The target is the bacterial small ribosomal subunit protein bS6.

Target sequence: MKHLVEHPRVTREYETIFILRPDLLEEDRTKVIERVQGTIEKLGGAILKTEDWGKRKLAYNIKKNSHGIYFYYQYLGFNDLVTELERNFRILEPVLKYLTIKLDEVDREARIAEAAQQVEEDKTPIIDRHREPILLNEDDDDDDDID

Starting binder: RRRRRVRIRYTIGGSALELVAEPDPEDSSVARVHVEVLDARPEEGEEIARRVRAALAPFGEVEVSISASSARAFMAVLKALIRRGVPVDLRRLQ

Every structure and every binding outcome here is a computer prediction, and none has been measured.

## Mutant 1: K79G

Binding-wise, the K79G mutant is predicted to improve on the starting design. Lys79, in the binder's second helix, lies against the target's Trp53 and Tyr72, whereas glycine only grazes Trp53. The binder shifts, its Met75 reaches Tyr72, and its Arg72 trades a salt bridge with the target's Asp104 for one with Glu13, while nearing the like-charged Arg111. We might infer that removing a long side chain lets the helix settle more comfortably. This becomes our baseline.

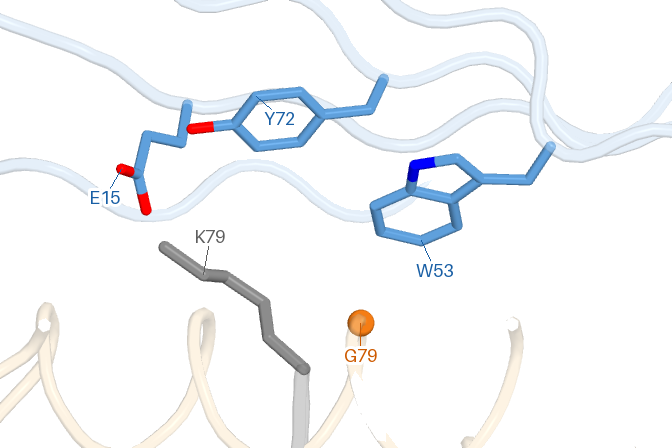
K79G beside the target's Glu15, Trp53 and Tyr72, with the old side chain in gray, the new in orange and target residues in blue. The close-ups each come from a single predicted structure, whose polar contacts are dashed; some don't hold up in repeat predictions, and the text doesn't count them.

## Mutant 2: E47A, A71S, R83S

Engineered into the baseline, E47A, A71S and R83S are predicted to loosen binding greatly, leaving no reliable pose. On the binder, Glu47 has no lasting target contact, and Ala71 only brushes the target's strand at Ile101. Arg83 has more to lose: a salt bridge with the target's Glu51, packing against Trp53 and a backbone hydrogen bond with Arg56. Serine is short and uncharged, so R83S is our natural suspect, although it isn't tested alone. We keep the baseline.

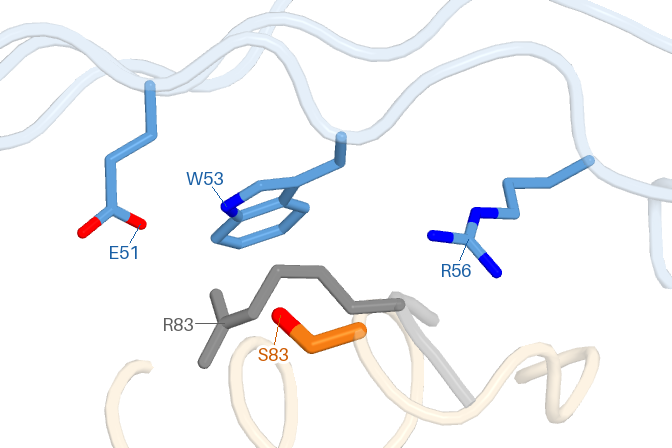
R83S with the target's Glu51, Trp53 and Arg56.

## Mutant 3: Y10F, F74L

For the next pair, Y10F and F74L, the predicted verdict is roughly neutral. Position 10, in the binder's first strand, merely skims the target's tail, at Ile134 before and Asp141 after. In the second helix, leucine packs against the target's Ile101 as phenylalanine does, so either hydrophobic shape seems to serve. The pose moves, giving binder arginines new salt bridges to the acidic tail but separating the binder's Ile82 from the target's Arg56. Neither change is kept.

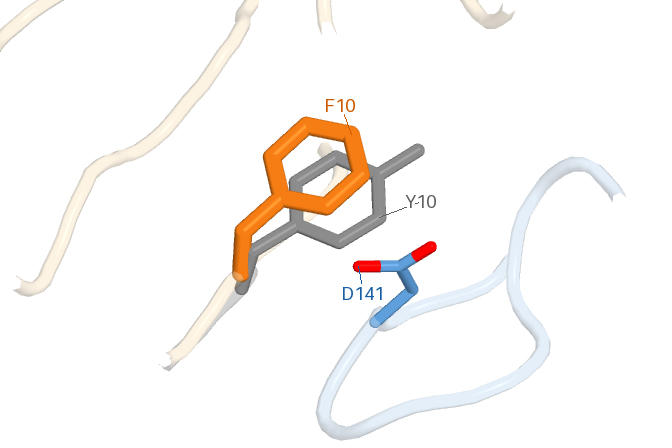
Y10F near the target's Asp141, with the old binder laid onto the new pose.

## Mutant 4: R83K

Binding-wise, R83K is expected to leave things about the same. Lysine keeps the salt bridge to the target's Glu51, the packing on Trp53 and the backbone hydrogen bond with Arg56. Like arginine, it offers a hydrocarbon stem for the aromatic ring and a positive tip for the acid, which probably explains the tie. The baseline retains arginine.

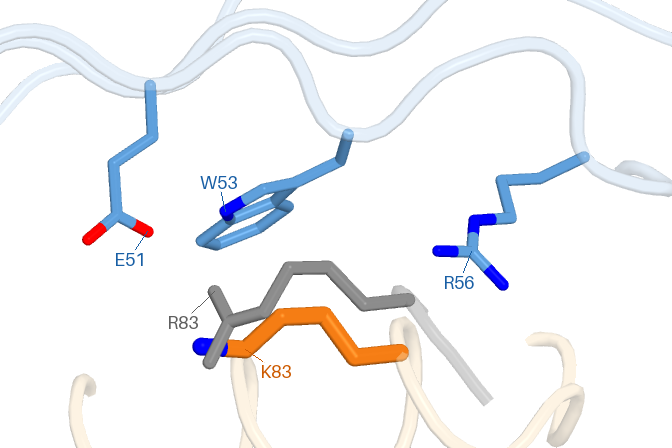
R83K with the target's Glu51, Trp53 and Arg56.

## Mutant 5: R1I, L78I

Built into the baseline, R1I and L78I roughly preserve predicted binding. The binder's first residue has no persistent partner in either form. At position 78, in the second helix, isoleucine rests on the target's Ile17 just as leucine does, though the pose shifts. Moving the branch in this side chain apparently offers nothing extra, and we carry neither change forward.

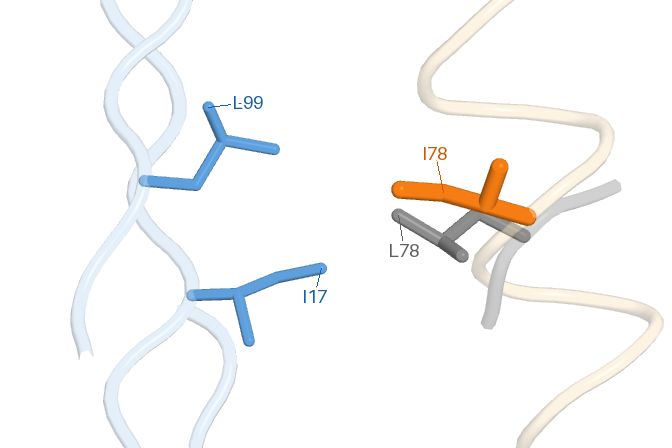
L78I beside the target's Ile17 and Leu99.

## Mutant 6: I8R, E63Q

With I8R and E63Q, the computed verdict is stabilizing for binding. Position 8, in the binder's first strand, goes from brushing the target's Leu135 to brushing Asn137 and Glu138. In the fourth strand, Glu63 has no regular partner, but glutamine hydrogen-bonds to the backbone of the target's Ala59. Meanwhile, the binder's Pro87 leaves the target's Lys57.

Both changes make chemical sense: arginine complements an acidic tail, and an amide can donate a hydrogen bond where a carboxylate cannot. We can't divide the credit, and both enter the baseline.

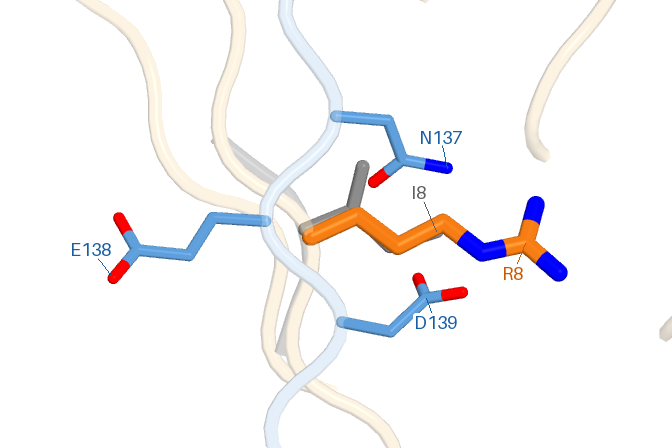
I8R near the target's Asn137, Glu138 and Asp139, with the old binder laid onto the new pose.

## Mutant 7: G85W

Binding-wise, the G85W mutant is predicted to be severely impaired, with no dependable pose. Gly85 sits in the loop after the binder's second helix, just touching the target's Arg56. Tryptophan may be too large for that spot, or the loop may need a backbone shape that glycine adopts most easily. This is a single change, so we know where the trouble starts, even though the original contact is faint. Glycine stays.

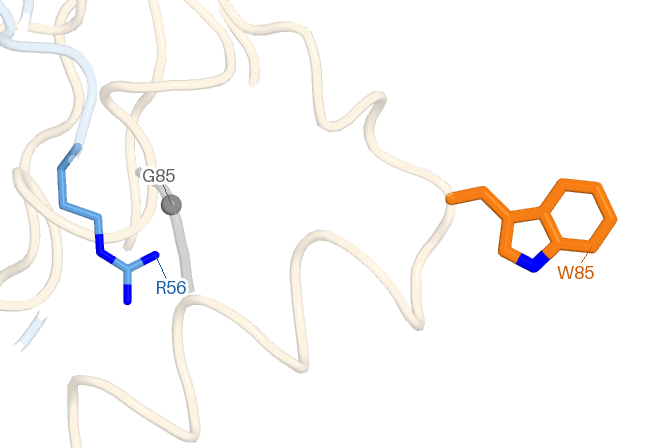
G85W near the target's Arg56, with the mutant laid onto the earlier design's pose.

## Mutant 8: R9Y, R51Y, M75Y

Introduced together, R9Y, R51Y and M75Y sharply loosen predicted binding, and no convincing pose emerges. In the baseline, the binder's Arg9 pairs with the target's Asp140, and its Arg51, in the first helix, lies on Pro133 and Leu135. Its Met75 nestles among the target's Glu15, Ile17, Tyr72 and Ile101. A rigid ring may fit poorly where flexible methionine sits, but we also remove positive charge near the acidic tail, so the cause is unresolved. All three are dropped.

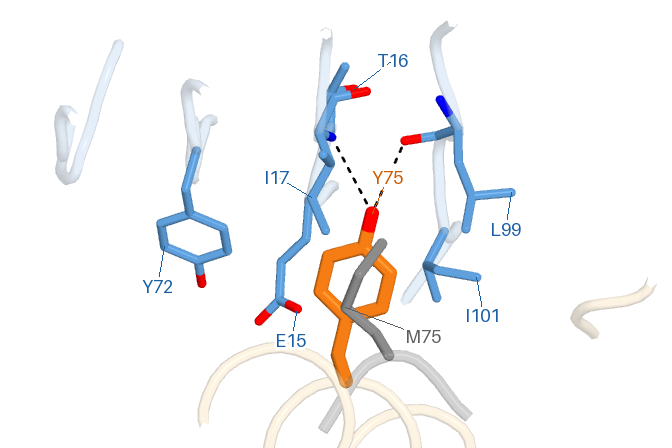
M75Y among the target's Glu15, Thr16, Ile17, Tyr72, Leu99 and Ile101.

## Mutant 9: R7N, R72I, R91K

For R7N, R72I and R91K, the predicted verdict is strongly destabilizing, without a trustworthy pose. The binder's Arg7 skims the target's acidic tail, its Arg72 pairs with Glu13 and lies on Leu103, and its Arg91 rests against Tyr60. Lost charge could matter, as could placing isoleucine, which branches close to the backbone, in a helix. We can't single out a cause, and the baseline stands.

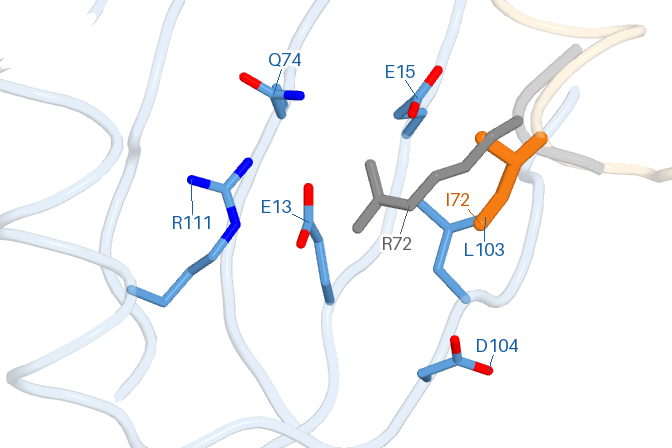
R72I near the target's Glu13, Glu15, Leu103, Asp104 and Arg111, with the mutant laid onto the earlier design's pose.

## Mutant 10: A71N

Binding-wise, A71N is modelled as an improvement. Alanine, early in the binder's second helix, makes only glancing contact with the target's Ile101, Lys102 and Leu103. Asparagine packs against Ile101 and hydrogen-bonds to the backbone of Lys102, suggesting that a short amide has the right reach for this strand. Elsewhere, the binder's Arg72 regains its salt bridge to the target's Asp104, while its Arg83 loses the one to Glu51. Asn71 joins the baseline.

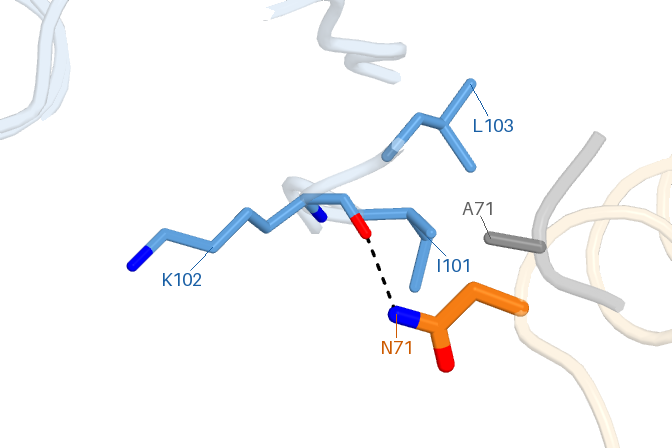
A71N beside the target's Ile101, Lys102 and Leu103.

## Mutant 11: I12L, V35M, N71A

Engineered into this baseline, I12L, V35M and N71A are expected to loosen binding. The binder's Leu12 and Tyr10 gain packing on the target's tail around Leu136, and position 35 has no steady contact either way. Returning to Ala71 gives up the hydrogen bond to the target's Lys102 and the close fit on Ile101. Given what A71N does alone, its reversal is the likeliest cause, and the added tail contacts apparently don't compensate. We discard this mutant.

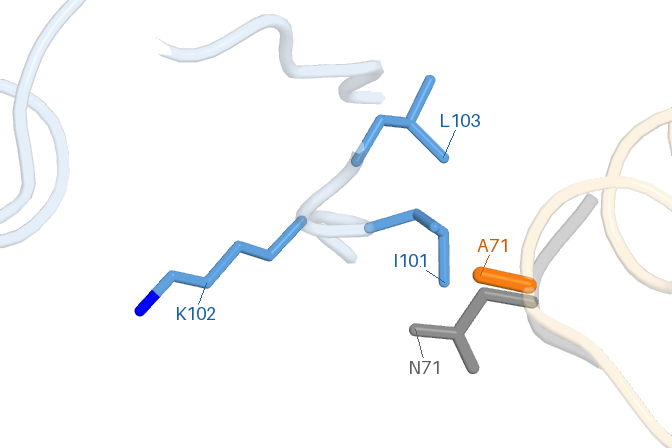
N71A beside the target's Ile101, Lys102 and Leu103.

## Mutant 12: R72A

The computed verdict on R72A is about neutral. The binder's Arg72 has salt bridges to the target's Glu13 and Asp104 and packs on Leu103, which alanine scarcely reaches. The pose also shifts, and the binder's Phe74 leaves the target's Leu99. So much lost contact doesn't explain a tie, though exposed salt bridges often contribute little because water competes for the charges. Losing this arginine therefore seems insufficient to explain mutant 9. The baseline keeps Arg72.

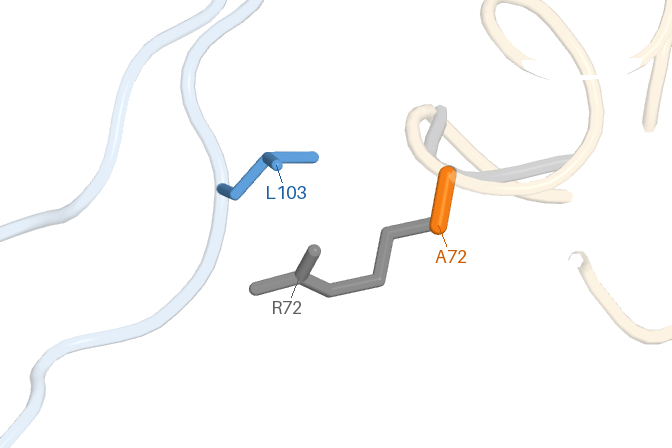
R72A beside the target's Leu103, with the old binder laid onto the new pose.

## Mutant 13: V6I, R9V, E61D

Binding-wise, the mutant with V6I, R9V and E61D is predicted to be impaired. The binder's position 6 has no consistent partner, and its loop residue 61 keeps a salt bridge to the target's Lys57 even as the shorter aspartate. The visible loss is at the binder's Arg9, which pairs with the target's Asp141, whereas valine only grazes Leu136 and Asn137. That suggests positive charge helps here, consistent with mutant 8, although neither isolates it. Nothing is carried forward.

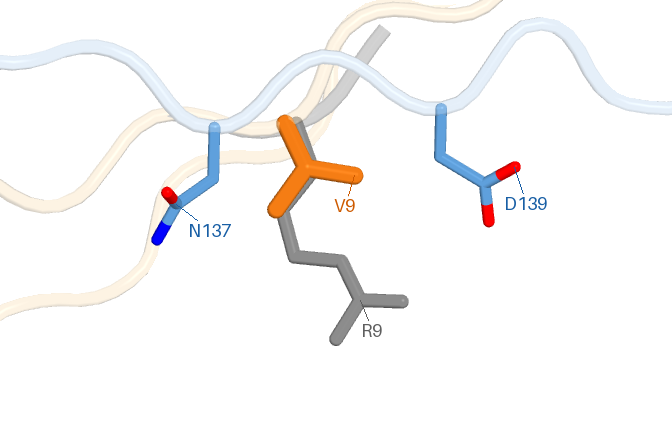
R9V near the target's Asn137 and Asp139, with the old binder laid onto the new pose.

## Mutant 14: R72A, L78M, R83K

Combined in the baseline, R72A, L78M and R83K tighten predicted binding. Ala72 again gives up the arginine's salt bridges. Methionine at 78 keeps the contact with the target's Ile17 and extends to Leu99, while Lys83 restores the salt bridge to Glu51. In the following loop, the binder's Asp89 gains a hydrogen bond to the target's Tyr60 and a salt bridge to Lys97, and its Leu90 reaches Ile17.

R72A and R83K are each about neutral alone, so we may suspect that methionine's longer, flexible chain fills the hydrophobic patch better. But L78M isn't tested alone, and the changes may cooperate. All three enter the baseline.

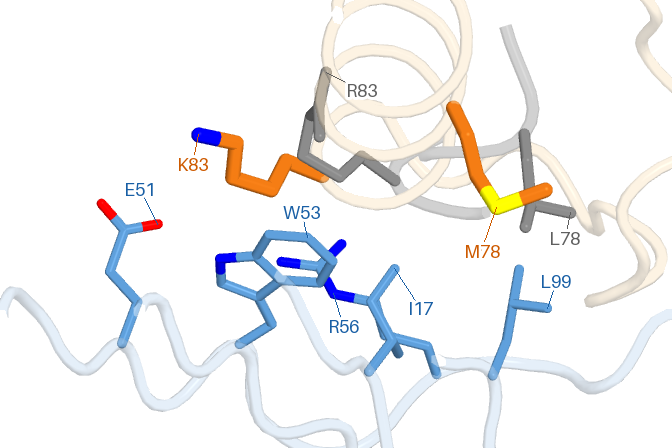
R83K and L78M with the target's Ile17, Glu51, Trp53, Arg56 and Leu99.

## Mutant 15: R5K, K83V

For R5K and K83V, the predicted verdict is heavily destabilizing, with no credible pose. The binder's Arg5 only flirts with the target's terminal aspartates, and lysine preserves its charge. Valine at 83, however, lacks the charge to pair with the target's Glu51 and has less reach across Trp53. As in mutant 2, a short, uncharged residue here accompanies a collapse, though again in company with another change. We keep the baseline.

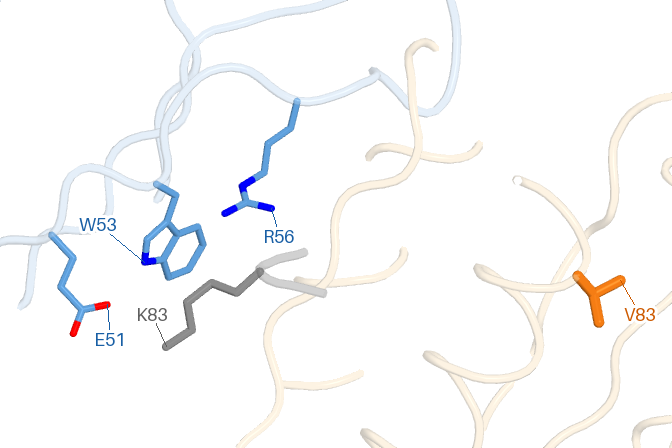
K83V with the target's Glu51, Trp53 and Arg56, with the mutant laid onto the earlier design's pose.

## What bS6 wants from a binder

Our best design is mutant 14, carrying I8R, E63Q, A71N, R72A, L78M, K79G and R83K. Its interface is modelled with confidence, and it is predicted to bind far better than the starting design.

Final sequence: RRRRRVRRRYTIGGSALELVAEPDPEDSSVARVHVEVLDARPEEGEEIARRVRAALAPFGEVQVSISASSNAAFMAVMGALIKRGVPVDLRRLQ

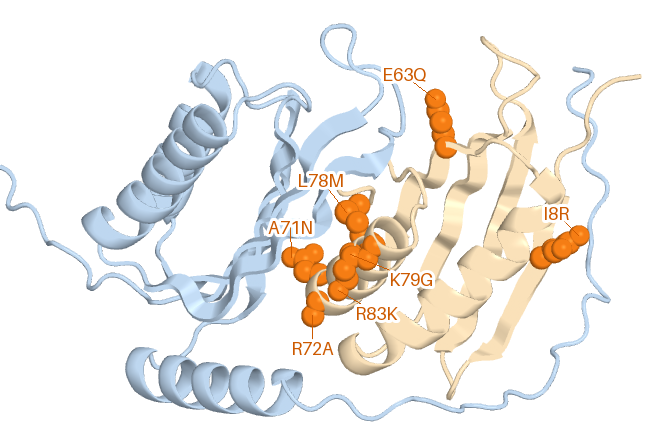
The final complex, with the target in pale blue, the binder in pale orange and side chains that differ from the start as orange spheres.

The predictions favor a helix laid across the target's sheet, with the binder's Phe74, Met75 and Met78, joined by Leu90 in the loop, covering the target's hydrophobic Ile17, Leu99 and Ile101. The binder's Ile82 rests on the target's Trp53 and Tyr70. Beside it, position 83 seems to need a long, positive side chain facing Trp53 and Glu51.

Around this core, the predictions favor well-placed polar groups on the binder: Asn71 for the backbone of the target's Lys102, probably Gln63 for the backbone of Ala59, and acids at 61 and 89 for Lys57 and Lys97. Arginines near the binder's N-terminus, especially Arg9, appear to suit the acidic tail, although their partners vary. The salt bridges from position 72 look dispensable.

Finally, the predictions favor glycine over lysine at 79 and argue clearly against tryptophan at 85. More tentatively, since these changes never come alone, they advise against short, uncharged residues at 83, tyrosine at 75 and removing the charge at 9.